# Reshaping a minibinder against an ArsR-family regulator

The target is an ArsR-family DNA-binding transcriptional regulator from Actinomycetes, or possibly one domain of it. The site is a largely helical surface formed from both ends of its sequence, with hydrophobic side chains among polar and charged ones.

Target sequence: MTDFDADSWAARFTLLSDPTRLRLVAEMHAHPGSTVAELAAAVGITENAASQSIRALRDQGWVRSEKAGRMVRYEVVGDAIVHRILHDIIGVGHIAPGHGHDHAHP

Starting 85-residue minibinder: LPPLSPAEERAHLALAGLFLVVLARKSPRGRRFLRRLLRRYGAEGAADADDEDADVDIRAMAEVMEEHPEAAYRELSAWWREQNQ

Predicted starting complex, target first:
Amino acid sequence: MTDFDADSWAARFTLLSDPTRLRLVAEMHAHPGSTVAELAAAVGITENAASQSIRALRDQGWVRSEKAGRMVRYEVVGDAIVHRILHDIIGVGHIAPGHGHDHAHP
Amino acid sequence: LPPLSPAEERAHLALAGLFLVVLARKSPRGRRFLRRLLRRYGAEGAADADDEDADVDIRAMAEVMEEHPEAAYRELSAWWREQNQ
């Protein structure tokens, strides 16, 4: 059972509610261990913009980084409840925009 | 997806619902729905604002999600699906 701190979770969710950040987290959830370059390409933003958003996500405890040689790889933190929350909110479809437009019209 | 205990299922639903609240309160229609939900499940007076632009009390909504996680999450997600039809 988690300690439910409404103020802390509301702040974390407010950060995550940005469409670009949500798409980045969704990509990391689907493909753990992605690099900034891979995430930027998948979401369709610059590497600088992706790096800035990922830093914010890491600072708020949504994602973690791991060095693999000279590369840094990112994934969602390992908390089972966090993974289930992300699965539910990403899976609602209308909340994670941005996949249907580019996906359907290559 | 890892399986969750019944207690973890309730906690996860409350938190997933809170995220849907954060998204819904960004629009006037969403805030109107959340105030309706507060009237149904929330503490007396929590939904008094007549102003569609008034922010919704996140602590009051969190309390609703903690006390009624299954019912409130069901209503929130159903409302969201209707907005996309």

All structures and binding effects here are inferred by computation, not observed in experiments. Each mutant carries changes to the binder and is compared with the baseline, the best design so far. Changes are carried forward only where stated.

## L20→K

What does lysine do in place of L20, which has no stable contact with the target? Computed binding stays about level. Lysine finds no lasting partner either, and binder H12 stops packing against target D88.

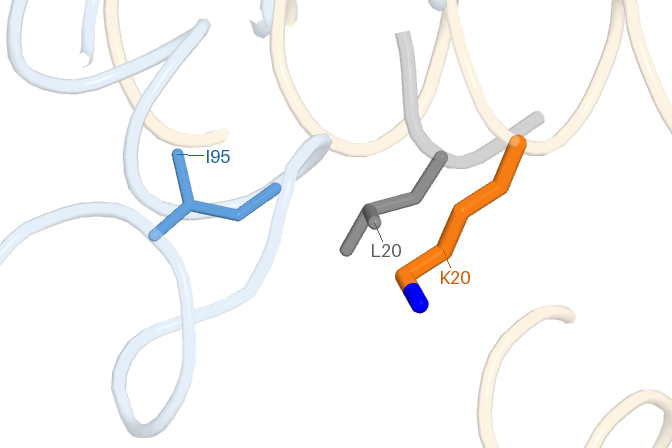
L20→K near target I95, with the old side chain gray, the new one orange and target residues blue. Dashes in these pictures mark polar contacts in a single prediction; only those that persist from model to model count as bonds in the text.

## L18→Y/R59→E/A62→K

Binder L18 touches target F4 and F13, R59 pairs with target D7, and A62 meets target F4 and A6. What if all three change? The mutant is inferior by the score, and its placement is uncertain. Glutamate might repel target D7, but no single change can be blamed.

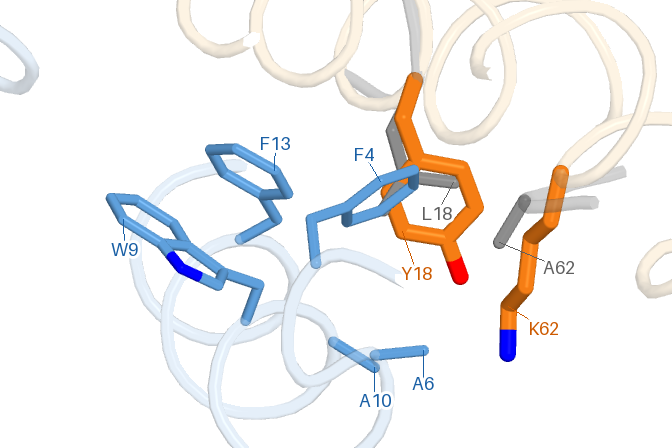
L18→Y/A62→K beside target F4, A6, W9, A10 and F13.

## A16→G

Binder A16, in helix 1, grazes target I89. What follows from removing its methyl group? Computed binding goes up, and G16 joins the baseline. Binder L18, L20 and K26 gain packing against target A10, I89 and S17 respectively, though some contacts go, including the salt bridge to target R84. Glycine may let the helix settle closer.

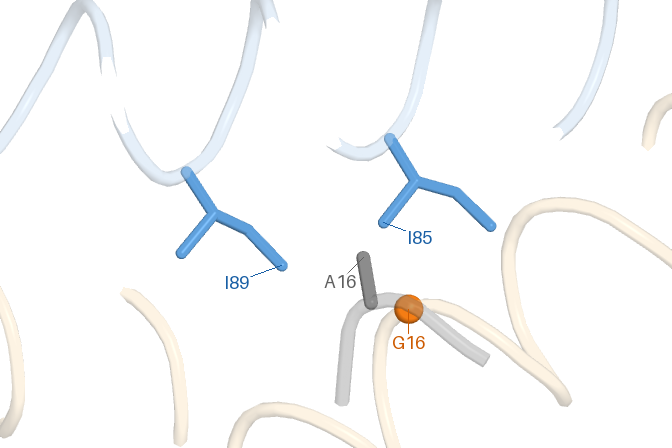
A16→G with target I85 and I89.

## F19→V

Binder F19 rests against target F13, L16 and I89. How does valine compare? It is computed to be strongly unfavorable, and no reliable arrangement emerges. Valine is probably too short to fill the space between these hydrophobic residues.

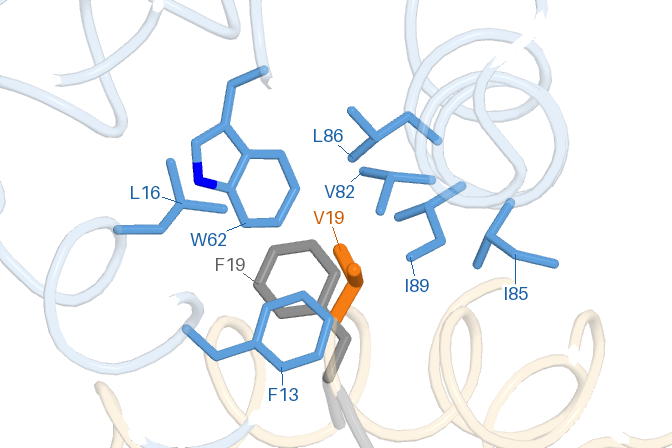
F19→V among target residues including F13, L16, I85 and I89.

## A11→V

What happens when binder A11, just brushing target I81, grows to valine? The score is essentially unchanged. Valine reaches target T2 and I81, and binder N84 meets target H94, but these possibly peripheral contacts seem to add little.

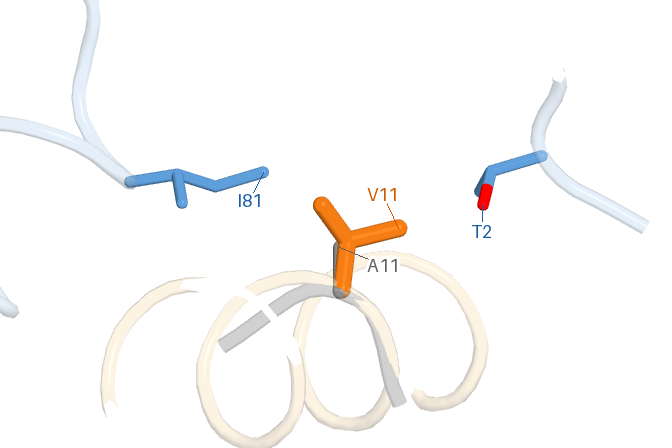
A11→V with target T2 and I81.

## H12→F

Binder H12 lies against target R84 and I85 and hydrogen-bonds to D88. How does a nonpolar ring fare? It is superior by the score and is kept. F12 packs against all three, and binder E9 regains its salt bridge to target R84. Covering I85 and the carbon portions of its charged neighbors apparently outweighs the lost hydrogen bond.

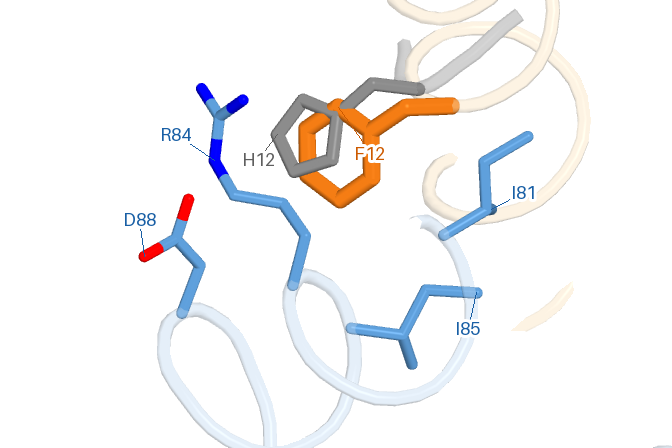
H12→F facing target I81, R84, I85 and D88.

## L18→D

Binder L18 now contacts target W9, A10 and F13. What does aspartate do here? Computed binding goes down sharply, leaving no trustworthy model of the complex. The likely cost is stripping water from a charge in an aromatic patch.

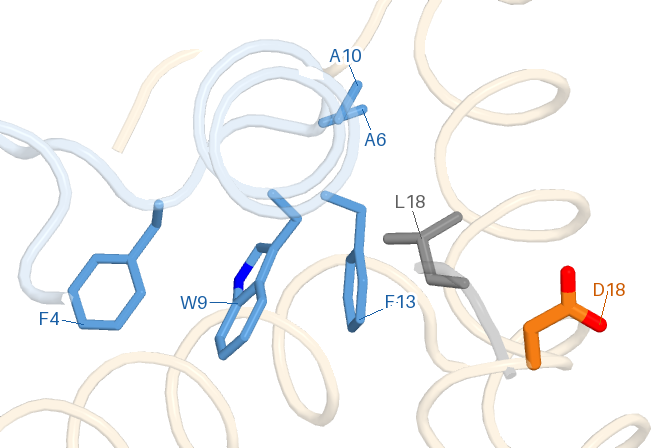
L18→D beside target F4, A6, W9, A10 and F13.

## A11→E

How does a charge fare at binder A11, which only skims target I81? Glutamate is computed to be roughly neutral. It lies against target M1 and I81, perhaps with its charged tip still in water.

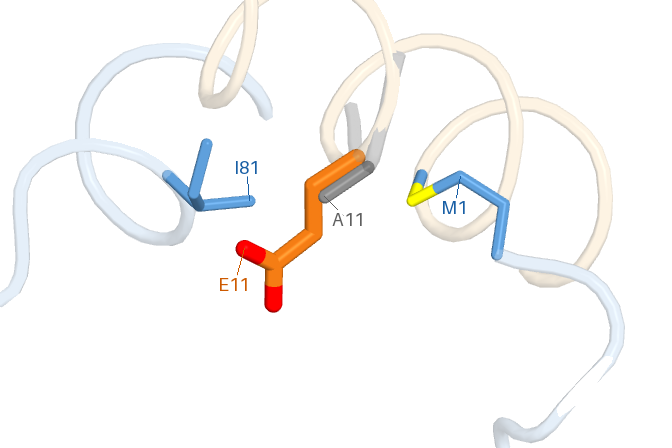
A11→E with target M1 and I81.

## D57→P

Binder D57 occupies a loop and has no regular target partner. Does proline matter? The mutant scores about the same. Proline also stays off the target, and the salt bridge from binder E9 to target R84 disappears, suggesting that it is dispensable.

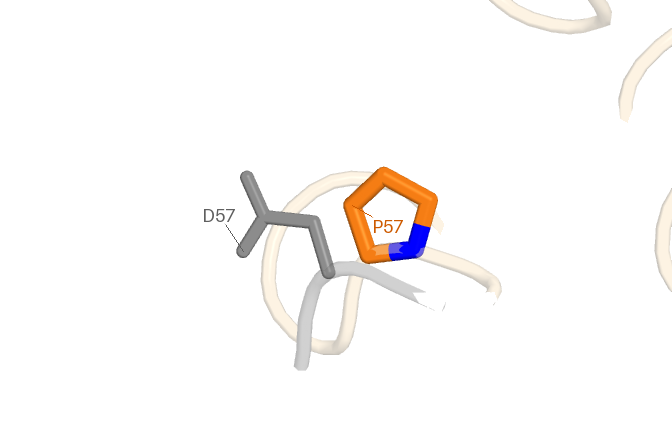
D57→P, with no target residue close enough to draw.

## V22→N

Binder V22 sits against target F13 and T14. What about asparagine? The mutant is far inferior by the score and cannot be placed with confidence. A polar amide probably covers the target's phenyl ring poorly compared with valine's methyl groups.

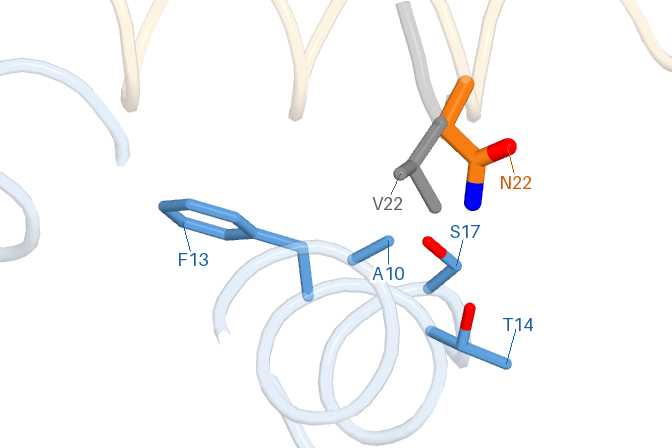
V22→N near target A10, F13, T14 and S17.

## A14→I/R25→A/A47→I

Binder A14 touches target F4, while R25 in helix 1 and A47 in a loop lack persistent target contacts. What do these changes do together? Computed binding goes up, and all three are carried forward. Of the three, only I14 touches the target, at F4, which binder E66 also meets again. Fuller coverage of that ring is plausible, but the contributions cannot be separated.

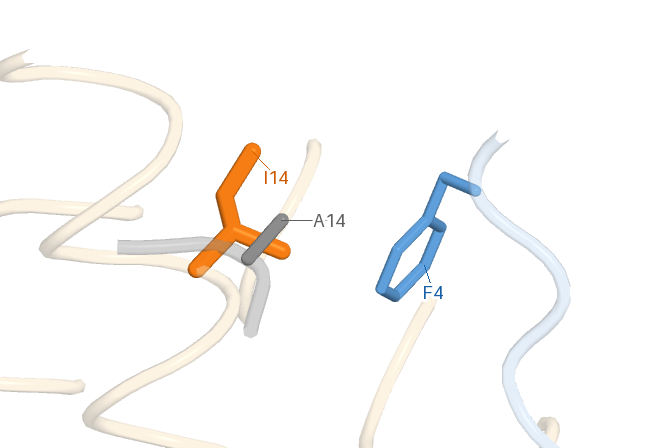
A14→I beside target F4.

## K26→S

Binder K26 packs against target S17 and hydrogen-bonds to it. What if it shortens to serine? The change is computed to be unfavorable. Serine holds no steady contact, presumably because its hydroxyl cannot span the gap.

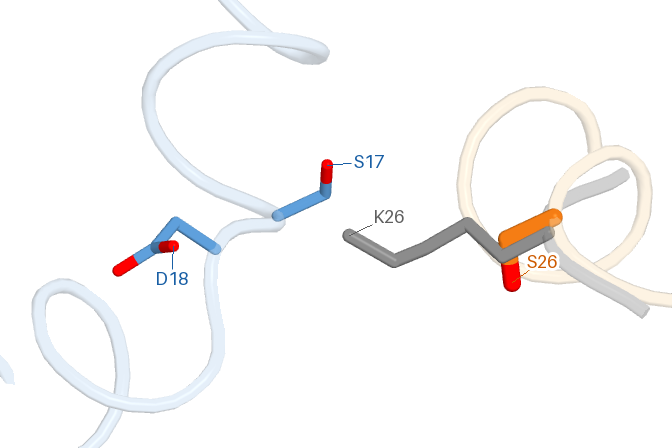
K26→S with target S17 and D18.

## W80→L

Binder W80, in helix 4, lightly touches target I89 and G93. How does leucine do? Computed binding goes down. Leucine grazes target V92 instead, and binder L15 loses target F13, so the large ring may support the interface indirectly.

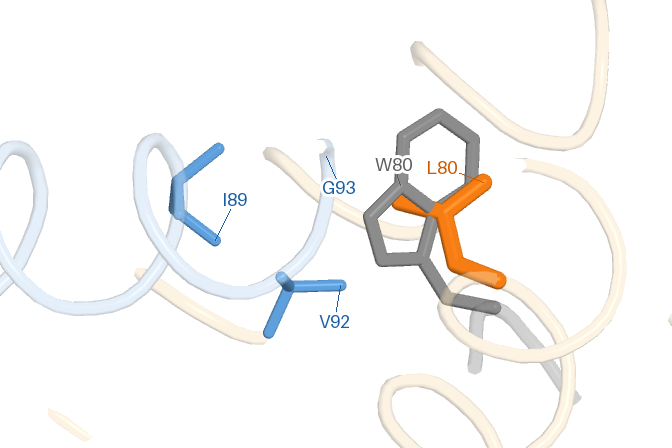
W80→L near target I89, V92 and G93.

## E8→A

Binder E8, early in helix 1, leans on target I81. What does trimming it to alanine do? The result is far inferior by the score. Alanine hardly reaches I81, the binder shifts, and its F12 loses target D88. Glutamate may help set the helix's position.

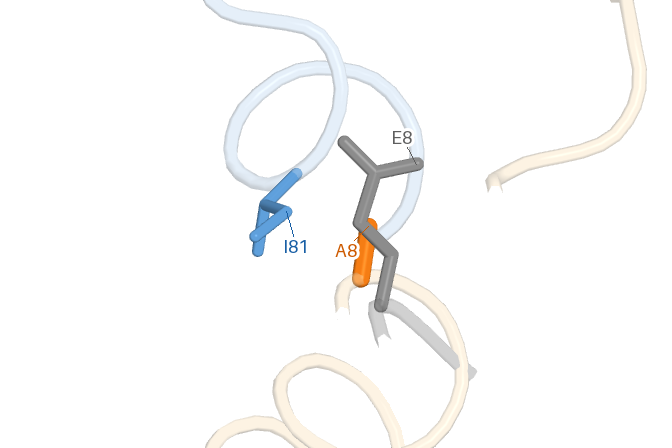
E8→A with target I81.

## L20→K

In the present baseline, binder L20 contacts target I89. How does lysine fare in this setting? Computed binding goes down, although lysine keeps that contact and forms a salt bridge with target D88, and other contacts appear. Unlike in the starting design, leucine here has a hydrophobic partner, and partly burying a charge may cost more than the bridge returns.

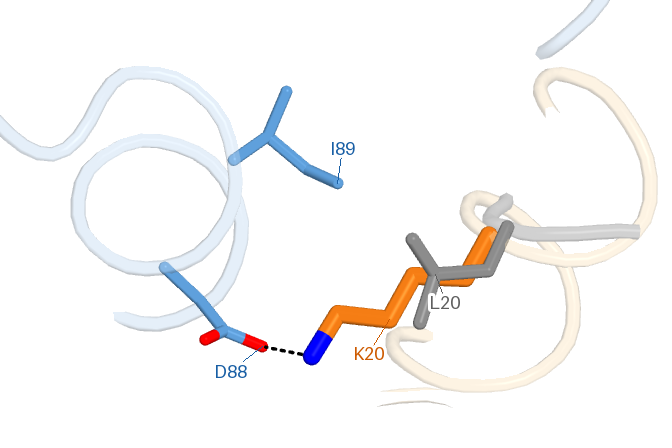
L20→K beside target D88 and I89.

## F19→L

Binder F19 now spans target F13, L16, S17, I85 and I89. What happens with leucine? It is computed to be strongly unfavorable. Leucine touches target F13, I89 and I90 but loses the rest. As with valine, hydrophobicity seems insufficient without the ring's size and shape.

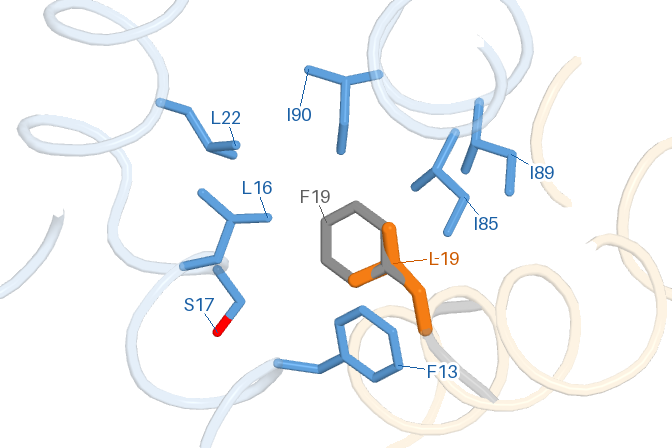
F19→L among target F13, L16, S17, L22, I85, I89 and I90.

## M65→L

Binder M65, in helix 3, makes no lasting target contact. Does leucine make a difference? The mutant is superior by the score and becomes the baseline. Leucine has no steady target partner either, so the contacts do not explain the gain.

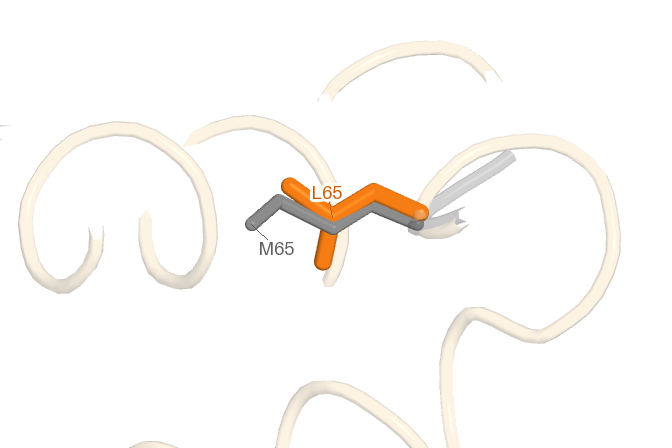
M65→L, with no target residue near enough to show.

## L4→M/E9→F/L18→F

Binder L4 touches target A80 and R84, E9 pairs with that same arginine, and L18 meets target F4, W9 and F13. What comes of replacing all three? Computed binding goes down steeply. M4 retains only target R84, F9 loses the salt bridge, and F18 adds target A6 and A10, while binder F19 and V22 lose contacts. The ring at 18 might displace its neighbors, but its effect is not isolated.

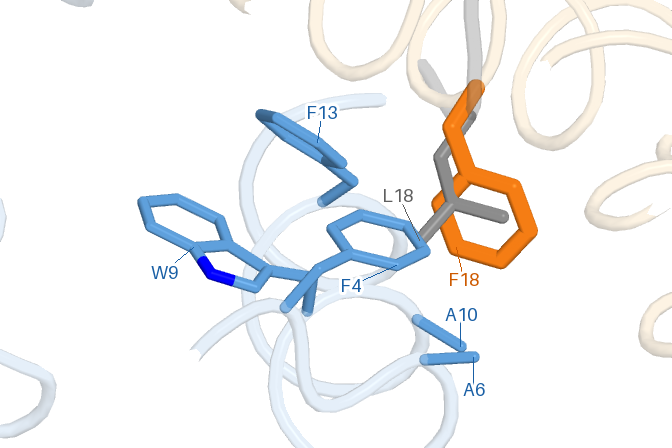
L18→F against target F4, A6, W9, A10 and F13.

## E8→R

Binder E8 now only brushes target I81. What does reversing its charge do? The mutant is far inferior by the score. Arginine packs against I81, but binder F12 and L23 lose target D88 and S17 respectively. Since alanine also fares badly, the negative charge may matter, though no direct contact shows why.

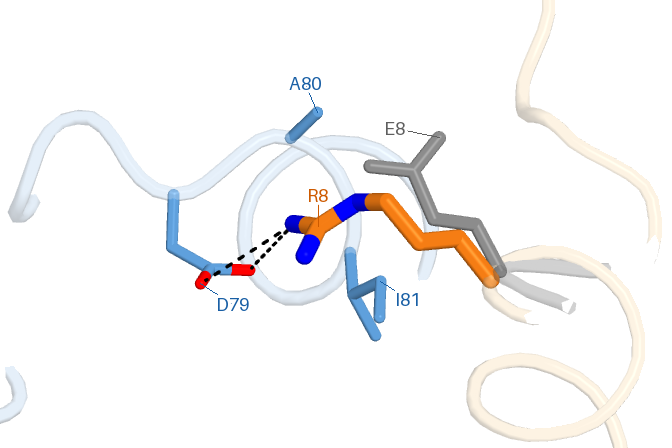
E8→R near target D79, A80 and I81.

## What does this target want from a binder?

The best design carries H12→F/A14→I/A16→G/R25→A/A47→I/M65→L. It is far superior to the start by the score, and its interface is predicted with confidence.

Final sequence: LPPLSPAEERAFLILGGLFLVVLAAKSPRGRRFLRRLLRRYGAEGAIDADDEDADVDIRAMAEVLEEHPEAAYRELSAWWREQNQ

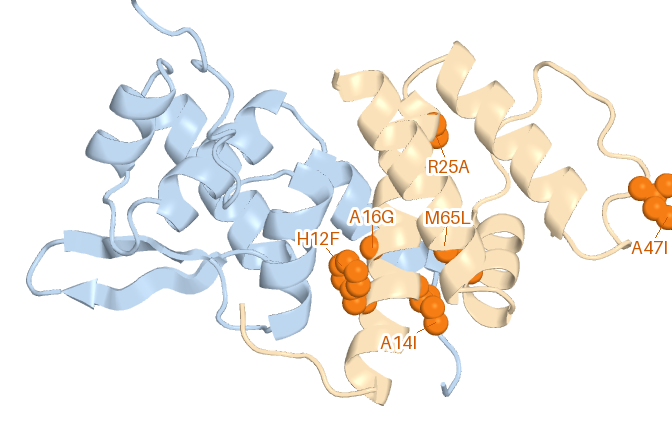
The final complex, with the target pale blue, the binder pale orange and side chains that differ from the start as orange spheres.

The predictions favor a hydrophobic face on binder helix 1. F19 bridges target F13 and L16 to I85 and I89, while binder F12 covers target R84, I85 and D88. Binder I14, L15, L18 and V22 supply aliphatic packing across target F4, W9 and F13, and binder L20 meets target I89. Glycine is preferred to alanine at binder position 16.

Around that face, the predictions favor glutamate at binder position 8, a long lysine at 26 to reach target S17, tryptophan at 80 and leucine at 65. Binder E9 and R59 form modelled salt bridges with target R84 and D7, though neither is changed alone.

They disfavor shrinking binder F19 or K26, replacing E8 with alanine or arginine, and putting polar or charged groups at 18, 20 or 22 where these meet hydrophobic surface. Extra contacts, even a new salt bridge, do not by themselves mean stronger predicted binding.